# A nanobody at the surface of bacterial RNA pyrophosphohydrolase

The starting design was a 119-residue nanobody set against a bacterial RNA pyrophosphohydrolase. Every structure and every shift in binding described here came from computation, and none was checked by experiment.

Target sequence: MVKDSNYRLNVGIIIVNDNGKLLLCKRSNSNNWQFPQGGIDFGEKPLNAAIRETFEEVGIKSNCIEMIAETNNWYKYDVPINKRKKNFLQKKFLGQKQKWFLFKLIKNCKVSFANDPANEFEEHKWVSYWHPITKIVSFKKDVYRNALLEFKETYSNMFSNKN

Starting nanobody: EVQLLESGGGLVQPGGSLRLSCAASGRSIERYVLAWFRQAPGKERELVSEIEPDGSTGYADSVKGRFTISRDNSKNTLYLQMNSLKPEDTAVYYCNAVWYRGPYYYEYWGQGTLVTVSS

Folding the sequences together gives this model.
């Protein structure tokens, strides 16, 4: 893992189905909806982290998805100060630095939260392309907008005749 | 879910040494940031040492040069080697594990092991 001095390395995951809808998940014990996301382990490539987290968080195996696109840039967001750990090695971190992936669901695989030891999500829905921006917490909105803007042309080429 | 169990505490004379262990079960600790905290009588719990998955370490100033944190992922165990012990090191020592996922983290604690340093 290449250390980033002030940000944890992370991946964001966008899965689109045959109807052009995106997978959005509800955090346990909250009204917060988000895309799946997770940390990049030491020595792990971003694509491999995205595939691993897709299985861990939403139970979709690698043979169920096709990688369509990856963002050219890493996008950062700061975490509010009251949510940050102040431990020796952790206090330097301001937030997350994310690479984003667009996957297409290529088999009738079902979402399952049973493989997530953290029980991060309790519910899912398939939503229109821009819907996630209306639901995401404020400090993540710019990252979501940038990722969805990067993928919009690719998405439109895949689904424009259906919309 | 990870469960944490500390051992290795006891009574030791000033200048002595102890090695604390924290055995983890239920899940591999490989991806976790691990730490030792301590709480002396009448004081708040304080961070003693921290070790990241990549092996990077951090120490409280009061223990630098005397304490060494380490991890053995194959044994799913965290260690604290405590040398040149002082009466002010007397405390209950707690194992801590944290898994970071985006802006969220998941934190687990052991029940503690008592270290008493007295002549």
């Amino acid at each position: 893992m290449v250390k980033d001095s002030n940000y944890r390395l992370n991946v964001g995951i966008i899965i689109v189905n045959d109807n052009g809808k995106l997978l959005l998940c509800k955090r346990s014990n909250s009204n917060n909806w988000q895309f799946p996301q997770g940390g990049i382990d030491f020595g792990e490539k971003p694509l491999n982290a995205a595939i691993r987290e897709t299985f861990e968080e939403v139970g979709i195996k690698s043979n169920c998805i096709e990688m369509i696109a990856e963002t050219n840039n890493w996008y950062k967001y700061d975490v509010p100060i009251n949510k940050r750990k102040k431990n020796f090695l952790q206090k330097k971190f301001l937030g997350q630095k994310q690479k984003w992936f667009l996957f297409k669901l290529i088999k009738n695989c079902k979402v399952s939260f049973a493989n997530d030891p953290a029980n991060e999500f309790e519910e899912h829905k398939w939503v229109s392309y821009w819907h996630p921006i209306t639901k995401i917490v404020s400090f993540k909105k710019d990252v979501y907008r940038n990722a969805l803007l990067e993928f919009k042309e690719t998405y439109s080429n895949m689904f424009s005749n259906k919309n | 879910e990870v469960q944490l169990l500390e051992s290795g505490g006891g009574l030791v004379q000033p200048g002595g040494s102890l090695r604390l262990s924290c055995a983890a079960s239920g899940r591999s600790i490989e991806r976790y940031v691990l730490a030792w905290f301590r709480q002396a009588p009448g004081k708040e719990r304080e961070l003693v040492s921290e070790i990241e998955p990549d092996g990077s370490t951090g120490y409280a100033d009061s223990v630098k040069g005397r304490f060494t944190i380490s991890r053995d992922n194959s044994k799913n165990t965290l260690y604290l080697q405590m040398n040149s012990l002082k009466p002010e090191d007397t405390a209950v020592y707690y194992c801590n594990a944290v898994w970071y996922r985006g802006p969220y983290y998941y934190e687990y604690w052991g029940q503690g092991t008592l270290v008493t340093v007295s002549s």

Numbering runs sequentially along each chain and follows no antibody scheme. In CDR3, R101 formed salt bridges with the target's acidic E53, E57, D116 and E120, while P103 lay against target Y77, V79, F139 and K140. In CDR1, R31 paired with target D41, E53 and E56. Framework L47 and CDR2 residues E50 and E52 met the target loop from N87 to Q90.

Each trial mutated the parent, meaning the best design up to that point.

## The CDR3 tip and its neighbors

Following P to E at position 103, the nanobody was predicted to bind far more strongly. Proline had offered only packing. Glutamate still touched target V79 and F139, but also hydrogen-bonded to Q37 and Y77 and formed a salt bridge with K140. A carboxylate probably suited this site because it could engage polar groups that proline could not. This variant became the parent.

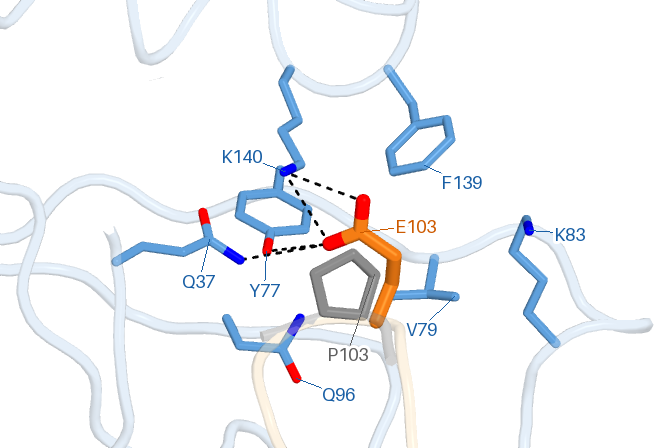
P to E at position 103 near target Q37, Y77 and K140, with the old side chain gray, the new one orange and target residues blue. Here and below, any dashes link polar atoms that lie close in one sampled model; some don't hold up in repeat predictions, and the text doesn't count them.

The short version for E to L at position 52, R to K at 101 and G to V at 102: binding was predicted to be worse. Leucine kept contact with target L89 but lost the hydrogen bond to Q90. Lysine retained salt bridges to target E53, E57 and E120 but missed D116, and valine added packing against target Q37 and Q96. Binder E103 also lost its bond to target Q37. The polar losses may have outweighed the gains.

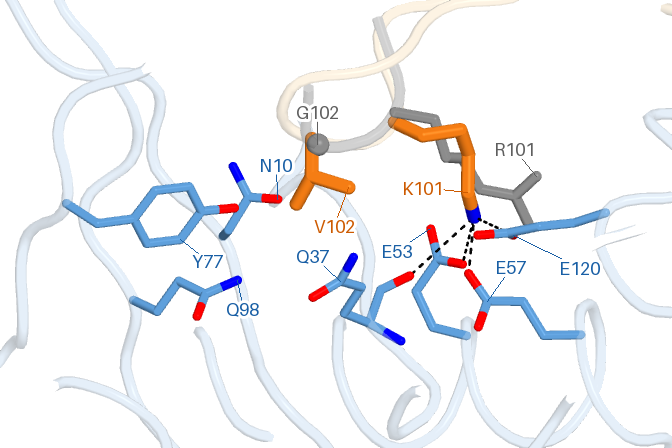
R to K at position 101 and G to V at 102, near target Q37, E53, E57 and E120.

Per the model, E to Q at position 52, W to F at 99 and Y to G at 104 probably impaired recognition severely. In the parent, these positions had touched target L89 and Q90, P117 and A118, and R27, respectively. Shrinking one aromatic side chain and deleting another may have left CDR3 poorly supported, but the variant could not be placed reliably on the target.

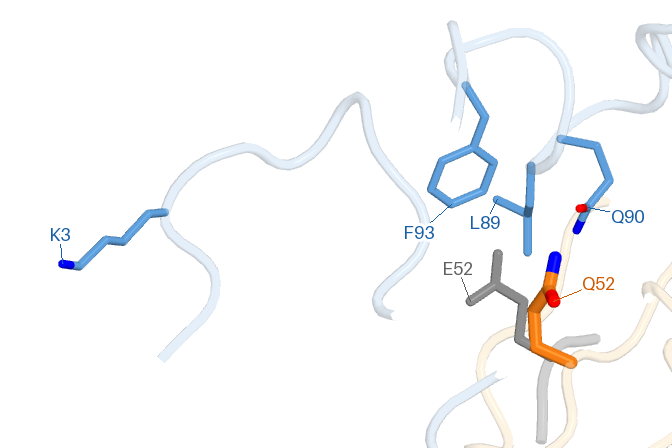
E to Q at position 52, near target L89 and Q90.

As modelled, the variant with D to E at position 54, Y to F at 104 and Y to P at 106 may well have bound far less tightly than the parent. The original residues had rested on target F42, R27 and A118, respectively. Phenylalanine lacks tyrosine's hydroxyl and proline restricts the backbone, but without a trustworthy structure the cause remained open.

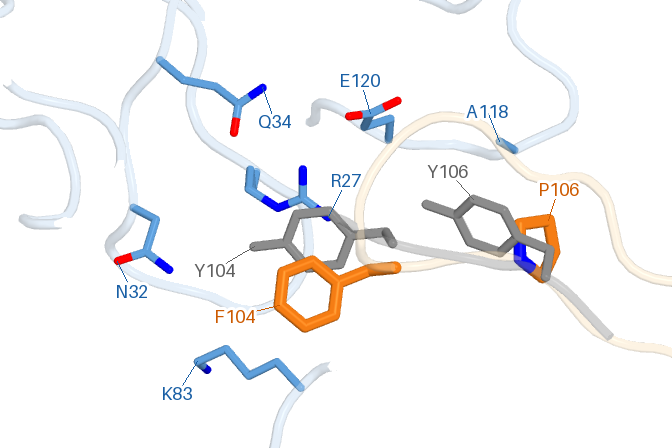
Y to F at position 104 and Y to P at 106, near target R27, A118 and E120.

In this nanobody, S to P at position 56, G to L at 102 and Y to T at 104 sharply reduced predicted binding. S56 had only grazed target L89, whereas the G102 backbone had bonded to target Q96 and Y104 to target R27. No dependable arrangement emerged. Crowding at the CDR3 tip and loss of the ring were both plausible causes.

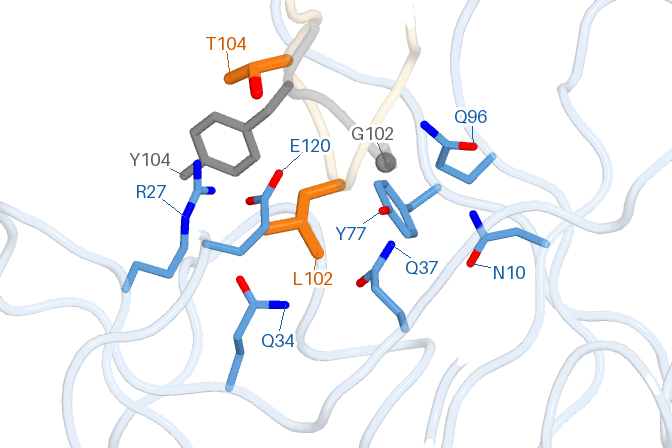
G to L at position 102 and Y to T at 104, near target R27, Q37 and Q96.

Introducing G to I at position 58, V to Q at 98 and R to G at 101 was expected to lower binding greatly. G58 had brushed target F88 and L89, and V98 had leaned on target K85. The new contacts were uncertain, but glycine could not replace arginine's salt bridges to the acidic cluster, making that mutation a likely contributor.

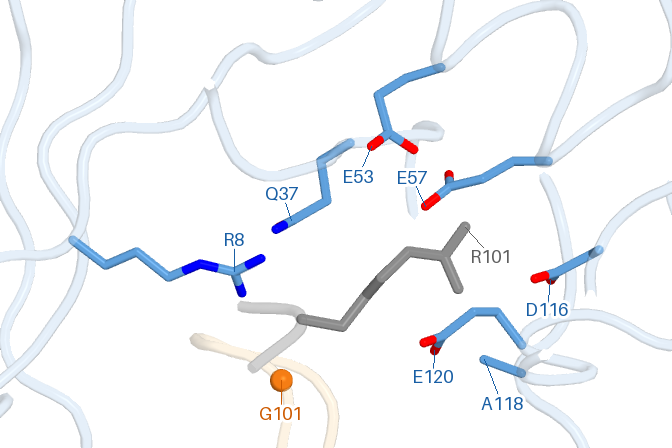
R to G at position 101, near target E53, E57, D116 and E120.

## CDR2 and the target's loops

Following R to K at position 27, E to Y at 52 and Y to L at 105, the nanobody was predicted to bind far more weakly. Binder R27 had touched target P117, E52 had hydrogen-bonded to target Q90, and Y105 had lain against target K85. Tyrosine may have been too bulky at position 52, though the modelled complex was too uncertain to tell.

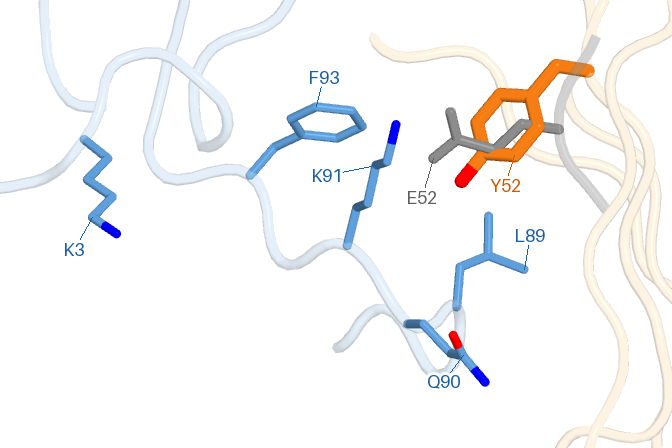
E to Y at position 52, near target L89, Q90 and F93.

For D to S at position 54, the prediction in short was likely no change in binding. Serine rested on target F42 as aspartate had, suggesting that this contact did not need a negative charge. The parent kept D54.

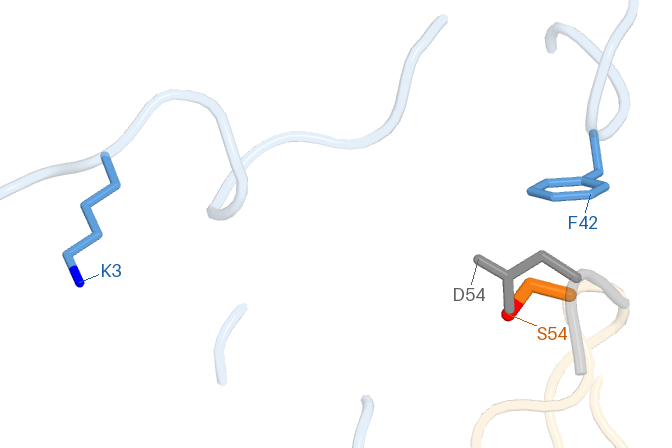
D to S at position 54, near target K3 and F42.

According to the model, D to L at position 54, Y to D at 59 and Y to R at 100 probably weakened recognition greatly. D54 had touched target F42, Y59 had skimmed target F88, and Y100 had fitted against target R8, K85 and Q90. An arginine beside those basic residues could have been repelled, but no reliable structure was available to show it.

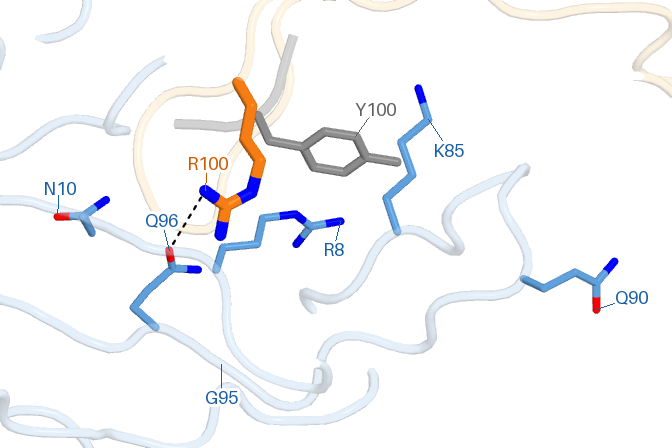
Y to R at position 100, near target R8, K85 and Q90.

The variant with E to N at position 50, W to V at 99 and R to H at 101 may well have bound far less tightly than the parent, by the same calculation. E50 had hydrogen-bonded to target N87 and Q90 and to the backbone of F88 and L89, while W99 had covered target P117 and A118. The variant found no convincing placement, perhaps because shorter, largely neutral side chains loosened its hold on both the loop and the acidic cluster.

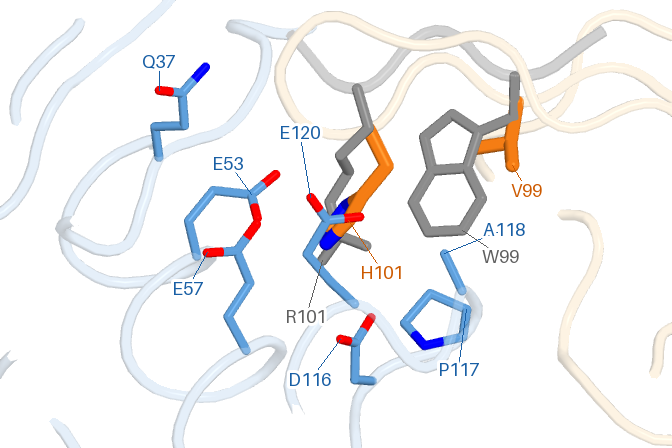
R to H at position 101 and W to V at 99, near target E57, D116 and P117.

## The flanks of CDR3 and the surrounding loops

In this nanobody, W to F at position 99, Y to W at 105 and E to D at 107 did not appreciably alter predicted binding. F99 had no lasting contact with the target, and the G102 backbone lost its bond to target Q96. However, W105 reached target R84 as well as K85, and D107 preserved the salt bridge to K85. Gains and losses may have balanced, and the parent was retained.

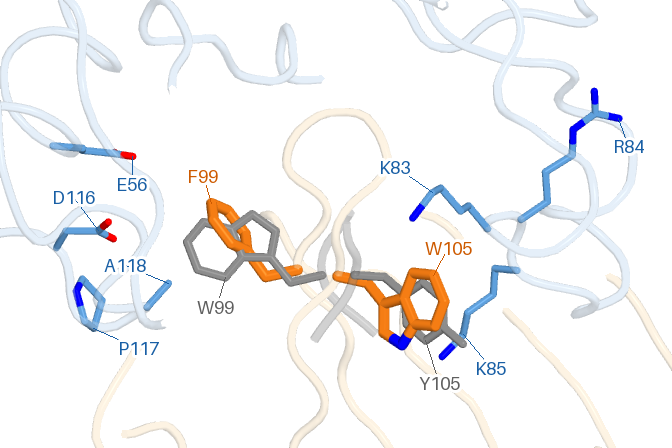
W to F at position 99 and Y to W at 105, near target R84, K85, P117 and A118.

Introducing Y to R at position 106 was expected to lower binding steeply. Arginine kept tyrosine's contact with target A118 and even added hydrogen bonds to the backbone of A118 and N119. The contacts did not explain the drop, a reminder that extra hydrogen bonds need not improve a design.

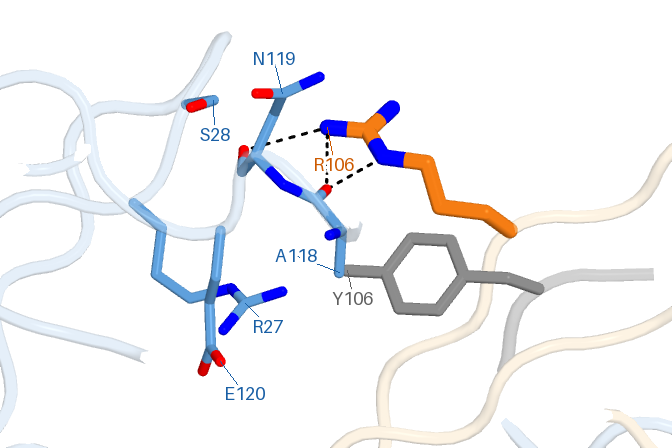
Y to R at position 106, near target R27, A118 and N119.

Following Y to F at position 32, E to N at 52 and Y to M at 59, the nanobody was predicted to bind more strongly. Asparagine kept glutamate's packing on target L89 and its hydrogen bond to Q90, so the charge appeared dispensable. Position 32 still had no consistent target contact, and position 59 still only brushed target F88. The contacts did not reveal which mutation helped, and all three passed into the new parent.

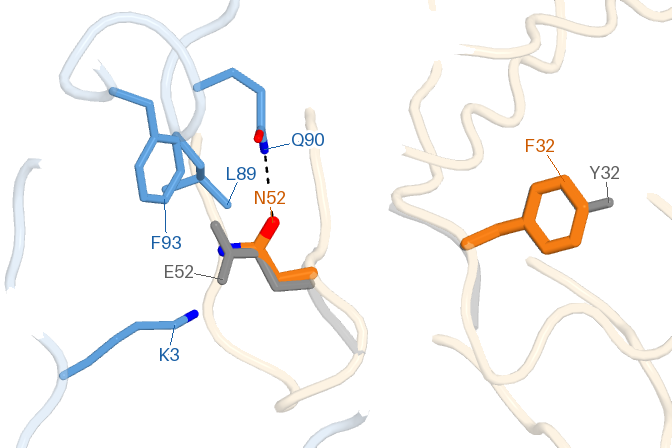
E to N at position 52 and Y to F at 32, with target L89, Q90 and F93.

The short version for D to E at position 54, Y to H at 100 and R to Y at 101: predicted binding was far worse. E54 came near the like-charged target E44, and H100 bonded to target R8 but left K85 and Q90. Y101 packed into the acidic cluster and hydrogen-bonded to target D116, without arginine's salt bridges. The nanobody shifted, and its R31 lost the salt bridge to target E53. Poorer charge matching was a likely cause.

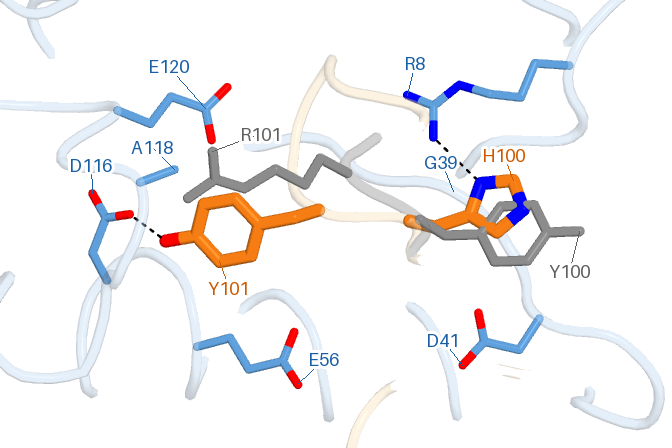
R to Y at position 101 and Y to H at 100, with the old binder laid onto the new pose, near target R8, G39, E56 and D116.

Per the model, Y to G at position 106 probably impaired recognition. Tyrosine had hydrogen-bonded to target R27 and packed against A118, whereas glycine scarcely reached A118. Contacts elsewhere rearranged, with binder E103 losing its bond to target Q37. In this parent, the tyrosine may have helped position CDR3.

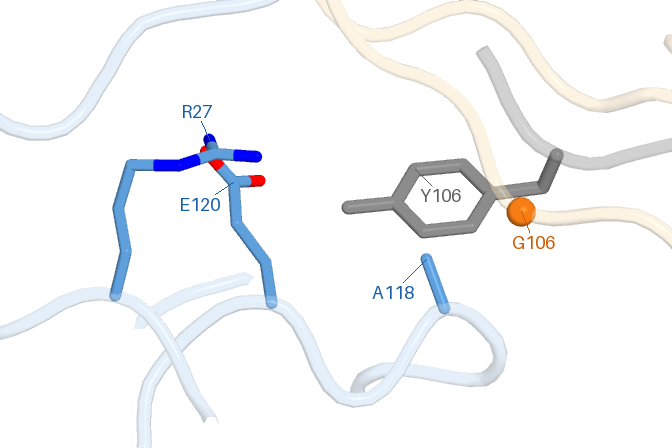
Y to G at position 106, near target R27, A118 and E120.

As modelled, the variant with N to G at position 52, Y to F at 104 and Y to G at 106 may well have bound more tightly than the parent. Both glycines gave up hydrogen bonds and most of their packing. However, F104 touched target A118 and E120 in addition to R27, and the backbones of binder Y100 and R101 gained hydrogen bonds to target G39 and Q37, respectively. Since G106 alone had been unfavorable, one or both of the other mutations apparently compensated, perhaps by letting CDR3 settle closer. All three were kept.

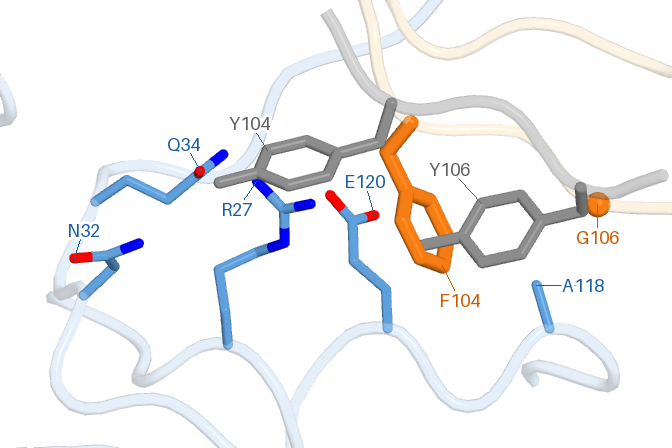
Y to F at position 104 and Y to G at 106, near target R27, A118 and E120.

## The whole interface

That last variant was the best overall and was predicted to bind far better than the starting design. It differed from the start by F32, G52, M59, E103, F104 and G106.

Final nanobody: EVQLLESGGGLVQPGGSLRLSCAASGRSIERFVLAWFRQAPGKERELVSEIGPDGSTGMADSVKGRFTISRDNSKNTLYLQMNSLKPEDTAVYYCNAVWYRGEFYGEYWGQGTLVTVSS

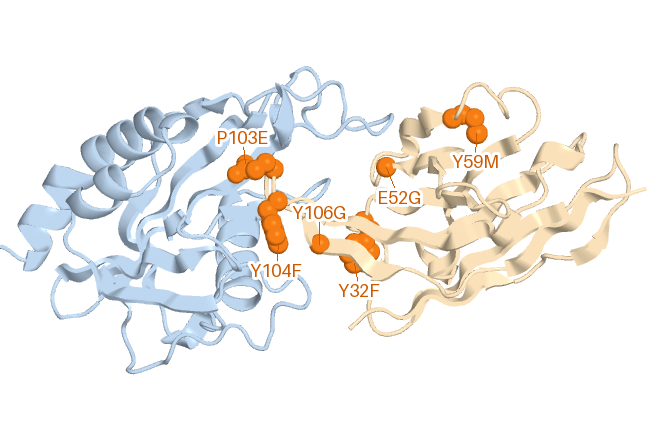
The whole final complex, with the target pale blue, the nanobody pale orange and side chains that differ from the start as orange spheres.

The predictions favored matching charges at the CDR3 tip. Glutamate at binder position 103 had the clearest support, and ended up paired with target R27 and K140. Arginine at 101 faced the acidic cluster, and every variant replacing it fared worse, although each also carried other mutations.

Around this core, the favored design placed aromatic side chains at binder positions 99, 100, 104 and 105. It kept R31 against the target's acidic residues, and L47 and E50 on the target loop around N87. Position 54 tolerated serine, and position 52 accepted asparagine or glycine in combination with other mutations.

The predictions argued against arginine at 106, and against glycine there on its own. Less certainly, they disfavored bulk at 102, a positive charge at 100 and loss of the ring at 104.